# Mutations in a minibinder against an HTH arsR-type domain-containing protein

The target is an HTH arsR-type domain-containing protein from Eubacteriales.

Target sequence: MNELENLKQLEDEFKECRPVLTAIGDETRQLIILSLSKGSYPGMRVGEISRRTNLSRPAVSHHLKILKEAKIVNVVKQGTMNFYHINNPKKSGLVLMKALFSHLEEFMVDCWKMNLDETEI

Starting binder sequence: SKRRRYYRRLRLLQKLPRIAQRIQRALDTGSRKAFIAAIKEQAPEFLRFVRAMGGPEAILKTPEDDED

In silico complex, binder last:
């Protein structure tokens, strides 16, 4: 019963965290994240990101959509301009990753206590 | 150095999508047994990689966040 509850929690957390894992695991998106980390409020426009990363504007827009959907970057609108910046840590996918990591650790400890042979690598 | 630690984190981060994909494929089957098996198979490497980069909070760290 407690094992089933923990498993459902992991399932839900994994589903929520999967977009984060996908978004951060790409080298090109990591370059964009690094560039954005050096910016000042309200952030950078697609053109500036394109110049800093040597990526085309369509490629930058594509990657920014993925990062935004994963809650890693945010956008601030000023008139017709969109400025992108790294999201607040308390609102970002970092919260989701911390939860998943913690509960995976607990699950593996429980597996260790109950069935060592199945958790050996 | 800050640069060596940063590139190490990048390499570790790049390993995470495949782990997530394997777990997701197990979820897509609708089998709880398959999900448990995938977690038991994949979690040790996932946890090892995240620990090696400095914990889950390190996923958004930049070279400026590290000390020399």
């Amino acid at each position: 019963m407690n094992e089933l509850e923990n498993l459902k929690q992991l399932e839900d957390e994994f589903k929520e965290c999967r977009p984060v894992l996908t978004a951060i695991g790409d080298e090109t998106r990591q370059l964009i994240i690094l560039s954005l980390s050096k910016g000042s409020y309200p952030g950078m426009r697609v053109g500036e990101i394109s110049r800093r990363t040597n990526l085309s504007r369509p490629a930058v827009s594509h990657h920014l959509k993925i990062l935004k959907e994963a809650k890693i970057v945010n956008v601030v609108k000023q008139g017709t301009m969109n400025f992108y910046h790294i999201n607040n840590p308390k609102k970002s996918g970092l919260v989701l990753m911390k939860a998943l990591f913690s509960h995976l650790e607990e699950f593996m400890v429980d597996c260790w206590k109950m069935n060592l042979d199945e958790t050996e690598i | 150095s800050k640069r060596r630690r940063y590139y190490r984190r990048l390499r570790l981060l790049q390993k995470l999508p495949r782990i997530a994909q394997r777990i997701q494929r197990a979820l897509d089957t609708g089998s709880r047994k398959a999900f448990i098996a995938a977690i038991k198979e994949q979690a040790p490497e996932f946890l090892r990689f995240v620990r090696a980069m400095g914990g889950p909070e390190a996923i958004l760290k930049t070279p400026e966040d590290d000390e020399d």

All structures and changes in binding described here are computed predictions, not laboratory measurements.

## Trial 1: Y7→I, V50→L and I59→L

In the starting binder, Y7 in helix 1 has no stable target contact, V50 in helix 2 touches target F101, and I59 in helix 3 lies against target I24, L94 and M97. Together, the mutations are expected to enhance affinity, and this variant becomes the running best.

The binder shifts, with I7 grazing target S37, L50 meeting target E105, and L59 contacting target M97, K98 and F101. Binder L16 and P17 also reach target F101 and I24, respectively. A better fit to this hydrophobic surface may explain the gain, but no single mutation can be credited.

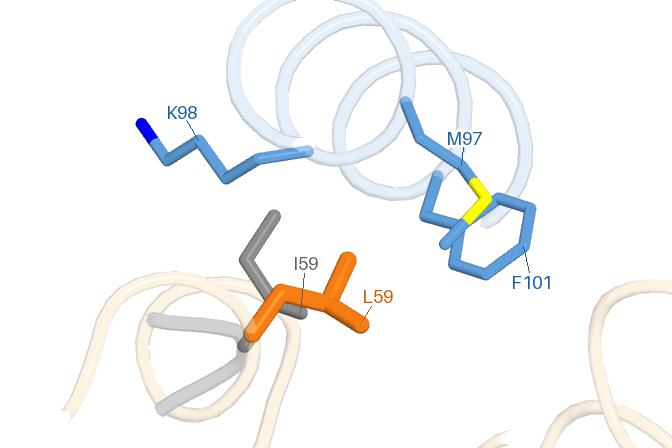
I59→L near target M97, K98 and F101, with the old binder overlaid on the new pose, the old side chain gray, the new one orange and target residues blue. In every panel, a dashed line is a polar contact in that particular model; a bond that most other predictions lack is treated as absent in the text.

## Trial 2: I39→W

Binder I39, in helix 2, rests against target L104, F107 and M108. Tryptophan here is predicted to bind far worse. The ring keeps target L104 and F107 and reaches L10 and F14, while the binder moves. It is probably too bulky for the space that isoleucine fills.

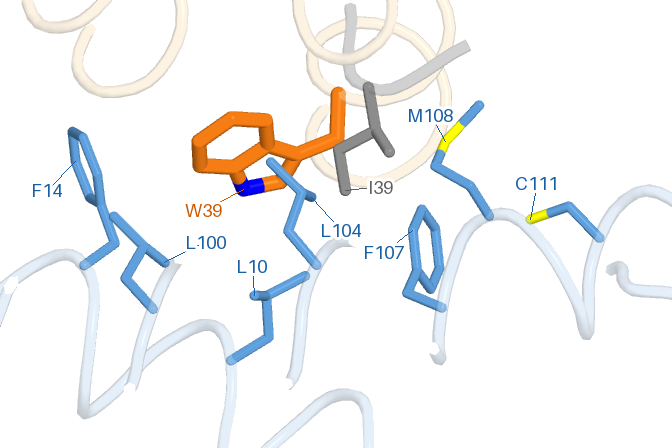
I39→W among target L10, F14, L104, F107 and M108.

## Trial 3: Y6→I, A43→L and L47→I

Binder Y6, in helix 1, touches target S37. In helix 2, A43 and L47 both contact target M108, and L47 also meets target E105. The calculation strongly disfavors the combination. No reliable bound arrangement emerges, so crowding by the larger residue at position 43 is only one possible cause.

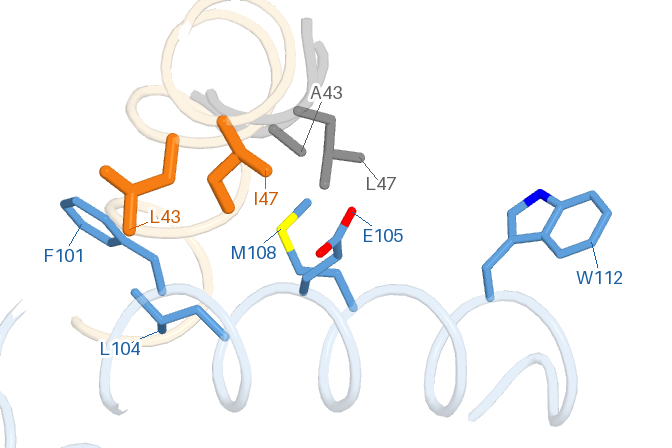
L47→I and A43→L near target F101, L104, E105, M108 and W112.

## Trial 4: D65→S

D65 lies in the binder's acidic tail and makes no consistent contact with the target. The mutation is expected to reduce affinity sharply. Serine finds no partner either, yet the binder shifts and its L16 and P17 lose target F101 and I24. Local contacts do not explain this result.

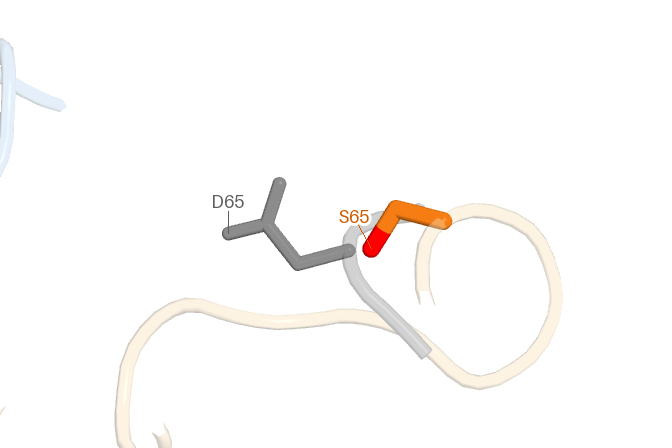
D65→S with the old binder overlaid on the new pose and no target residue near enough to draw.

## Trial 5: Y6→S and Q21→R

In binder helix 1, Y6 touches target S37, while Q21 lies against target L21 and hydrogen-bonds to its backbone. Much worse binding is predicted for the pair. Neither new residue holds a contact, and the pose changes. Serine may be too short and arginine poorly suited to the backbone site, but their effects cannot be separated.

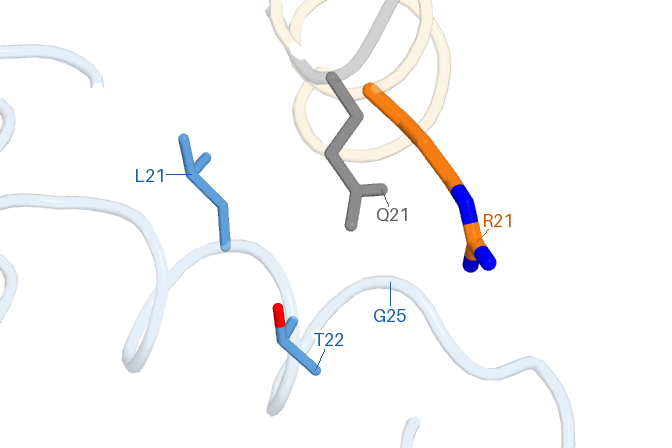
Q21→R beside target L21, T22 and G25.

## Trial 6: L10→F and D28→I

Binder L10 contacts target L34, and D28, farther along helix 1, forms a salt bridge with target R18. This variant is heavily disfavored by the calculation, which cannot place it reliably on the target. Isoleucine cannot form the salt bridge and phenylalanine may crowd its site, so either could be responsible.

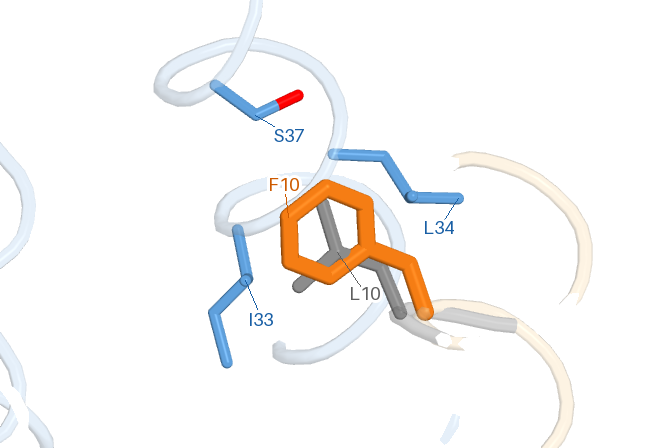
L10→F near target I33, L34 and S37, with the variant overlaid on the earlier pose.

## Trial 7: L50→H, E57→Y and K61→F

Binder L50 touches target E105, E57 in helix 3 forms a salt bridge with target K98, and loop residue K61 brushes target P89. The three mutations are expected to reduce affinity greatly. In an altered pose, H50 meets target F101, Y57 lies against target L94 and K98, and F61 reaches target I86. The added aromatic contacts may fail to offset the lost charge pair and the more polar residue at position 50.

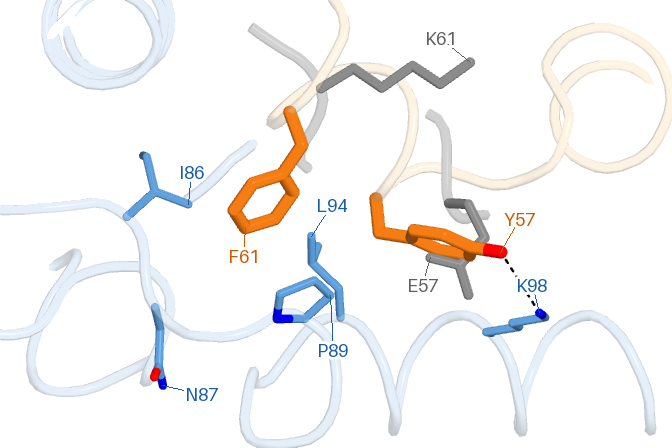
K61→F and E57→Y near target I86, P89, L94 and K98, with the old binder overlaid on the new pose.

## Trial 8: Y6→S, L50→M and D65→E

Binder Y6 and L50 contact target S37 and E105, respectively, while D65 has no regular partner. The variant is predicted to bind far worse. S6 loses its contact, M50 lies on target F101 instead, and E65 remains free. Every replacement of binder Y6 accompanies a large loss, which suggests that the ring matters, although it is never changed alone.

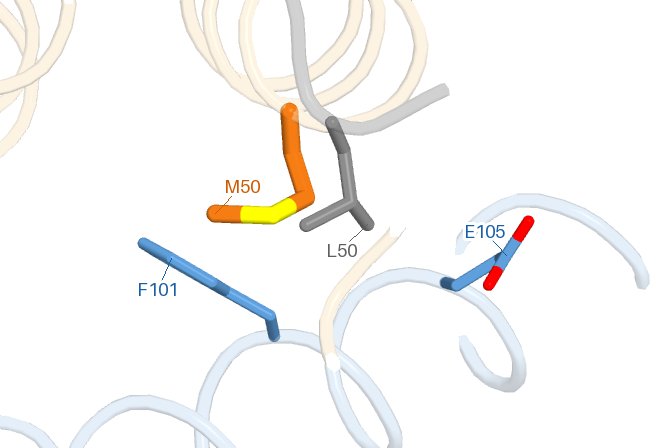
L50→M beside target F101 and E105.

## Trial 9: Q14→F

Binder Q14, midway along helix 1, touches target E27 and Q30. Phenylalanine is favored by the calculation and joins the trial 1 mutations in the running best. Its ring lies against target Q30, I33 and L34, and a backbone hydrogen bond forms to Q30. Covering the hydrophobic I33 and L34 side chains probably supplies the gain.

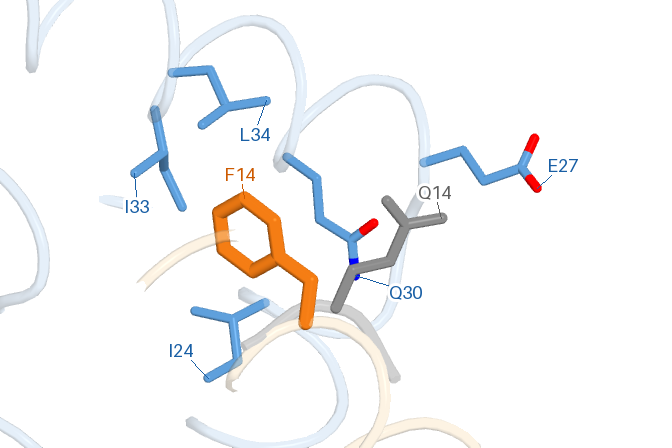
Q14→F among target I24, E27, Q30, I33 and L34.

## Trial 10: L59→I

Binder L59 contacts target M97, K98 and F101. Restoring the starting isoleucine leaves predicted affinity about the same, and the running best stands. I59 retains these partners and adds target L94, so the site appears to accept either isomer.

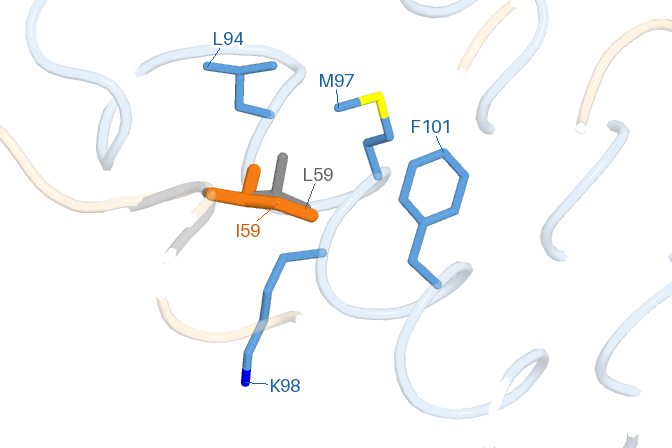
L59→I against target L94, M97, K98 and F101.

## Trial 11: Q42→N and L59→I

Binder Q42, in helix 2, only skims target M108, while L59 sits against target M97, K98 and F101. The calculation neither favors nor disfavors the pair, which is not kept. I59 again adds target L94, and N42 remains at the margin, where shortening an amide side chain probably matters little.

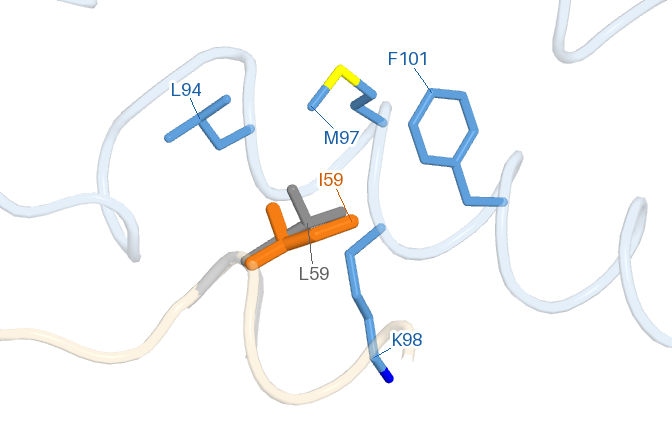
L59→I beside target L94, M97, K98 and F101.

## Trial 12: P17→V and L59→I

Binder P17, within helix 1, touches target I24, and L59 contacts target M97, K98 and F101. This variant is predicted to bind better, and both mutations enter the running best.

V17 reaches target L21, I24 and M97, while I59 adds target L94. Because L59→I alone is neutral, valine is the likely source of the gain. It covers more hydrophobic surface and, unlike proline, has a backbone NH for helical hydrogen bonding. Binder F14 loses its hydrogen bond to target Q30, suggesting that this bond is dispensable.

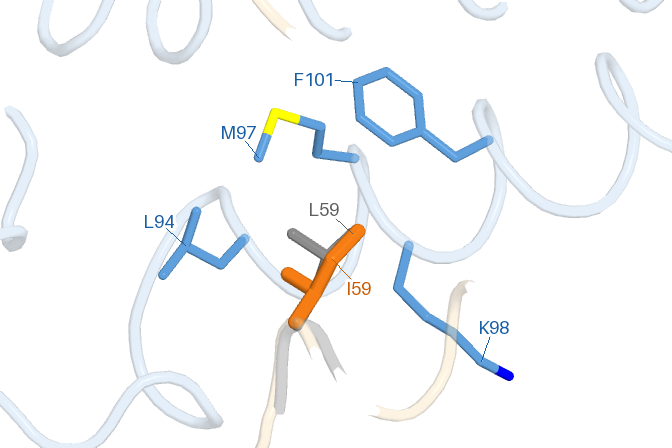
L59→I with target L94, M97, K98 and F101.

## Trial 13: Q24→H

Binder Q24, in helix 1, lies against target F14 and R18 and hydrogen-bonds to the backbone of that phenylalanine. Histidine is expected to leave affinity essentially unchanged and is not adopted. It still touches target F14 and bonds to R18 instead, perhaps an even exchange.

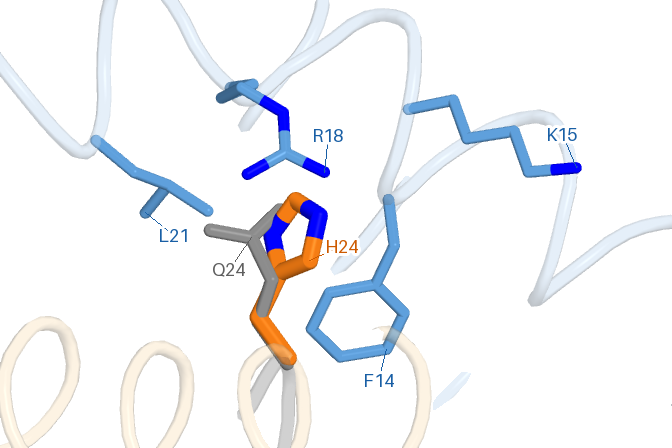
Q24→H near target F14, K15, R18 and L21.

## Trial 14: Q24→L

This mutation removes the amide that links binder Q24 to the backbone of target F14. Predicted binding is similar, so the running best keeps glutamine. Leucine maintains contact with target F14 and R18, which suggests that packing is sufficient here without a hydrogen bond.

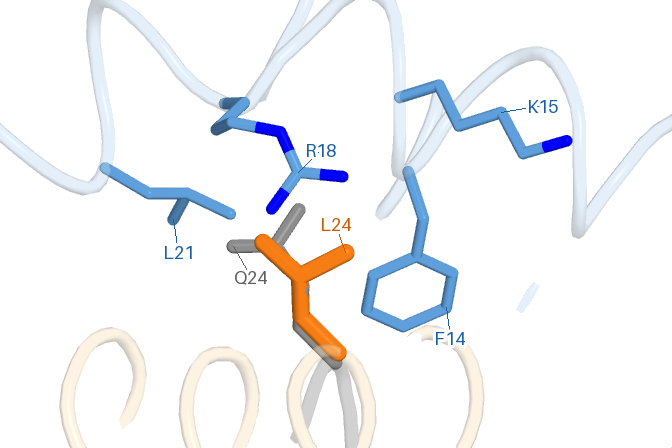
Q24→L near target F14, K15, R18 and L21.

## Trial 15: Q24→L and R32→P

Binder Q24 contacts target F14 and R18, while R32, early in helix 2, touches target L7 and forms a salt bridge with target E11. The calculation shows no clear preference, and neither mutation is retained. L24 keeps both neighbors, but P32 has no lasting contact. The salt bridge seems to add little, and proline is often tolerated near the start of a helix.

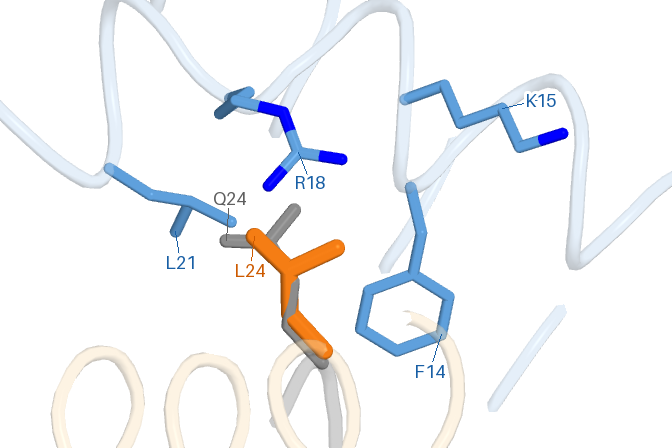
Q24→L beside target F14, K15, R18 and L21.

## Trial 16: Q21→N

Binder Q21 hydrogen-bonds to the backbone of target L21. Asparagine is predicted to bind about equally well, leaving the running best in place. The shorter amide makes the same bond, which probably explains the tolerance.

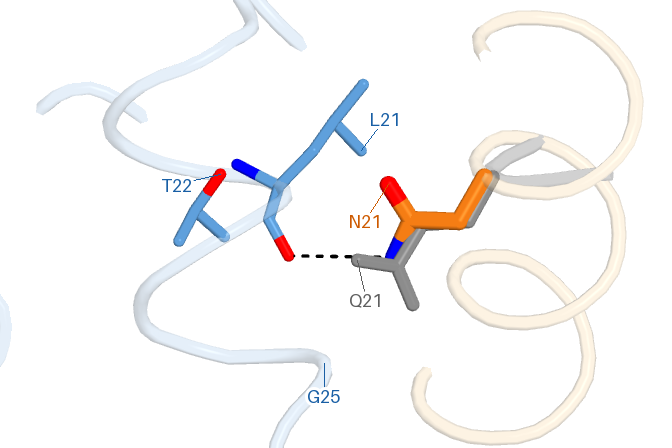
Q21→N beside target L21, T22 and G25.

## Trial 17: Q24→L, I36→A and K61→A

Binder Q24 meets target F14 and R18, I36 in helix 2 touches target L7 and I121, and K61 grazes target P89. Little change in affinity is expected, and the variant is set aside. L24 and A61 keep the same neighbors, while A36 retains only target L7. Large side chains appear unnecessary at positions 36 and 61.

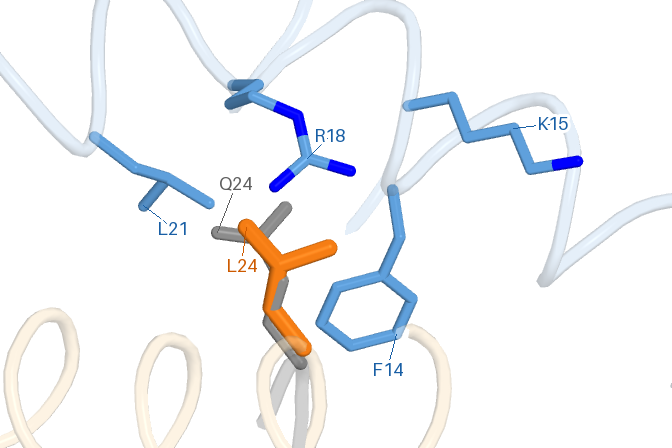
Q24→L with target F14, K15, R18 and L21.

## Trial 18: I36→L

Binder I36 contacts target L7 and I121. The calculation is indifferent to leucine, which is not carried forward. L36 lies against target F107 instead, apparently trading one hydrophobic contact for a comparable one.

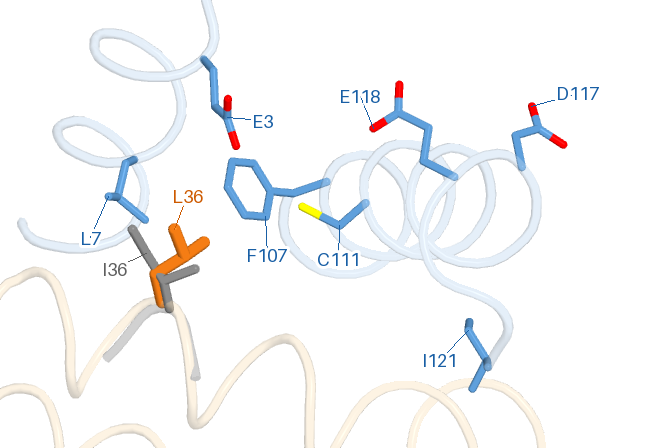
I36→L near target L7, F107, C111 and I121.

## Trial 19: R11→I

Binder R11, in helix 1, rests against target L34. The mutation is expected to have little effect on affinity and is not kept. Isoleucine touches the same residue, suggesting that this contact needs only a hydrocarbon surface and no charge.

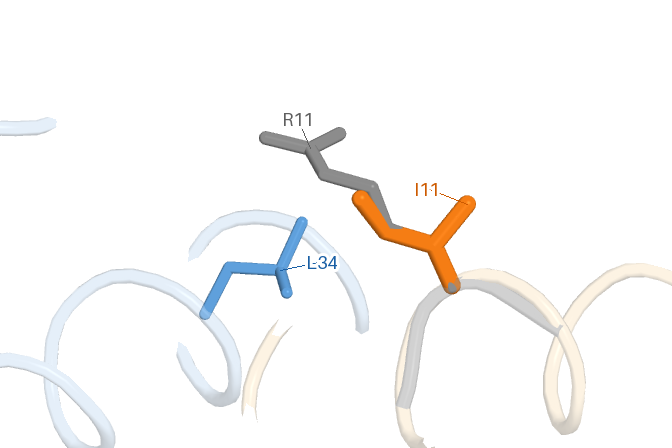
R11→I beside target L34.

## The final design

The overall best is the trial 12 variant, which is predicted to bind far better than the start and has a confidently modelled interface. It carries Y7→I, Q14→F, P17→V and V50→L, with position 59 back at isoleucine.

Final binder sequence: SKRRRYIRRLRLLFKLVRIAQRIQRALDTGSRKAFIAAIKEQAPEFLRFLRAMGGPEAILKTPEDDED

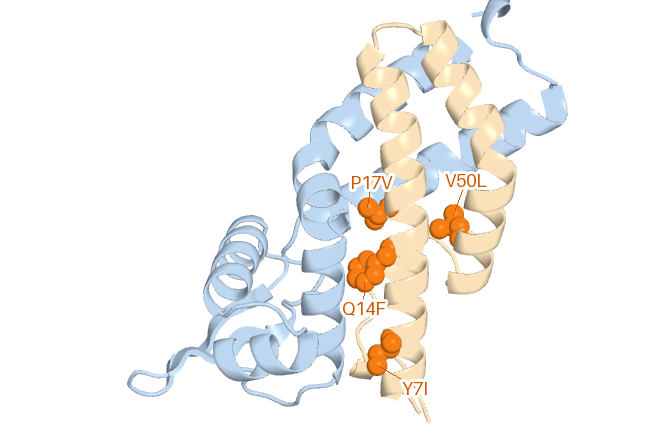
The final complex, with the target pale blue, the binder pale orange and side chains that differ from the start as orange spheres.

## What this target wants from a binder

The predictions favor a broad hydrophobic face with side chains sized to their sites. The clearest preferences are in binder helix 1: phenylalanine at position 14 against target Q30, I33 and L34, and valine over proline at 17 against target L21, I24 and M97. In helix 2, binder I39, A43, F46, L47 and L50 cover the target helix from F101 to V109, while binder F35 lies against target L7, L10, E11 and F14. Position 59 takes leucine or isoleucine beside target M97 and F101.

The favored designs also keep binder Y6, an amide at 21, and the acids D28 and E57 opposite target R18 and K98, although the case for these rests on combined mutations. Binder positions 11, 24, 32, 36 and 42 tolerate the substitutions tried, and 61 accepts alanine.

The predictions argue against tryptophan at binder position 39 and, for unclear reasons, serine at 65. More tentatively, they discourage added bulk at 10 or 43 and replacement of the leucines at 47 and 50.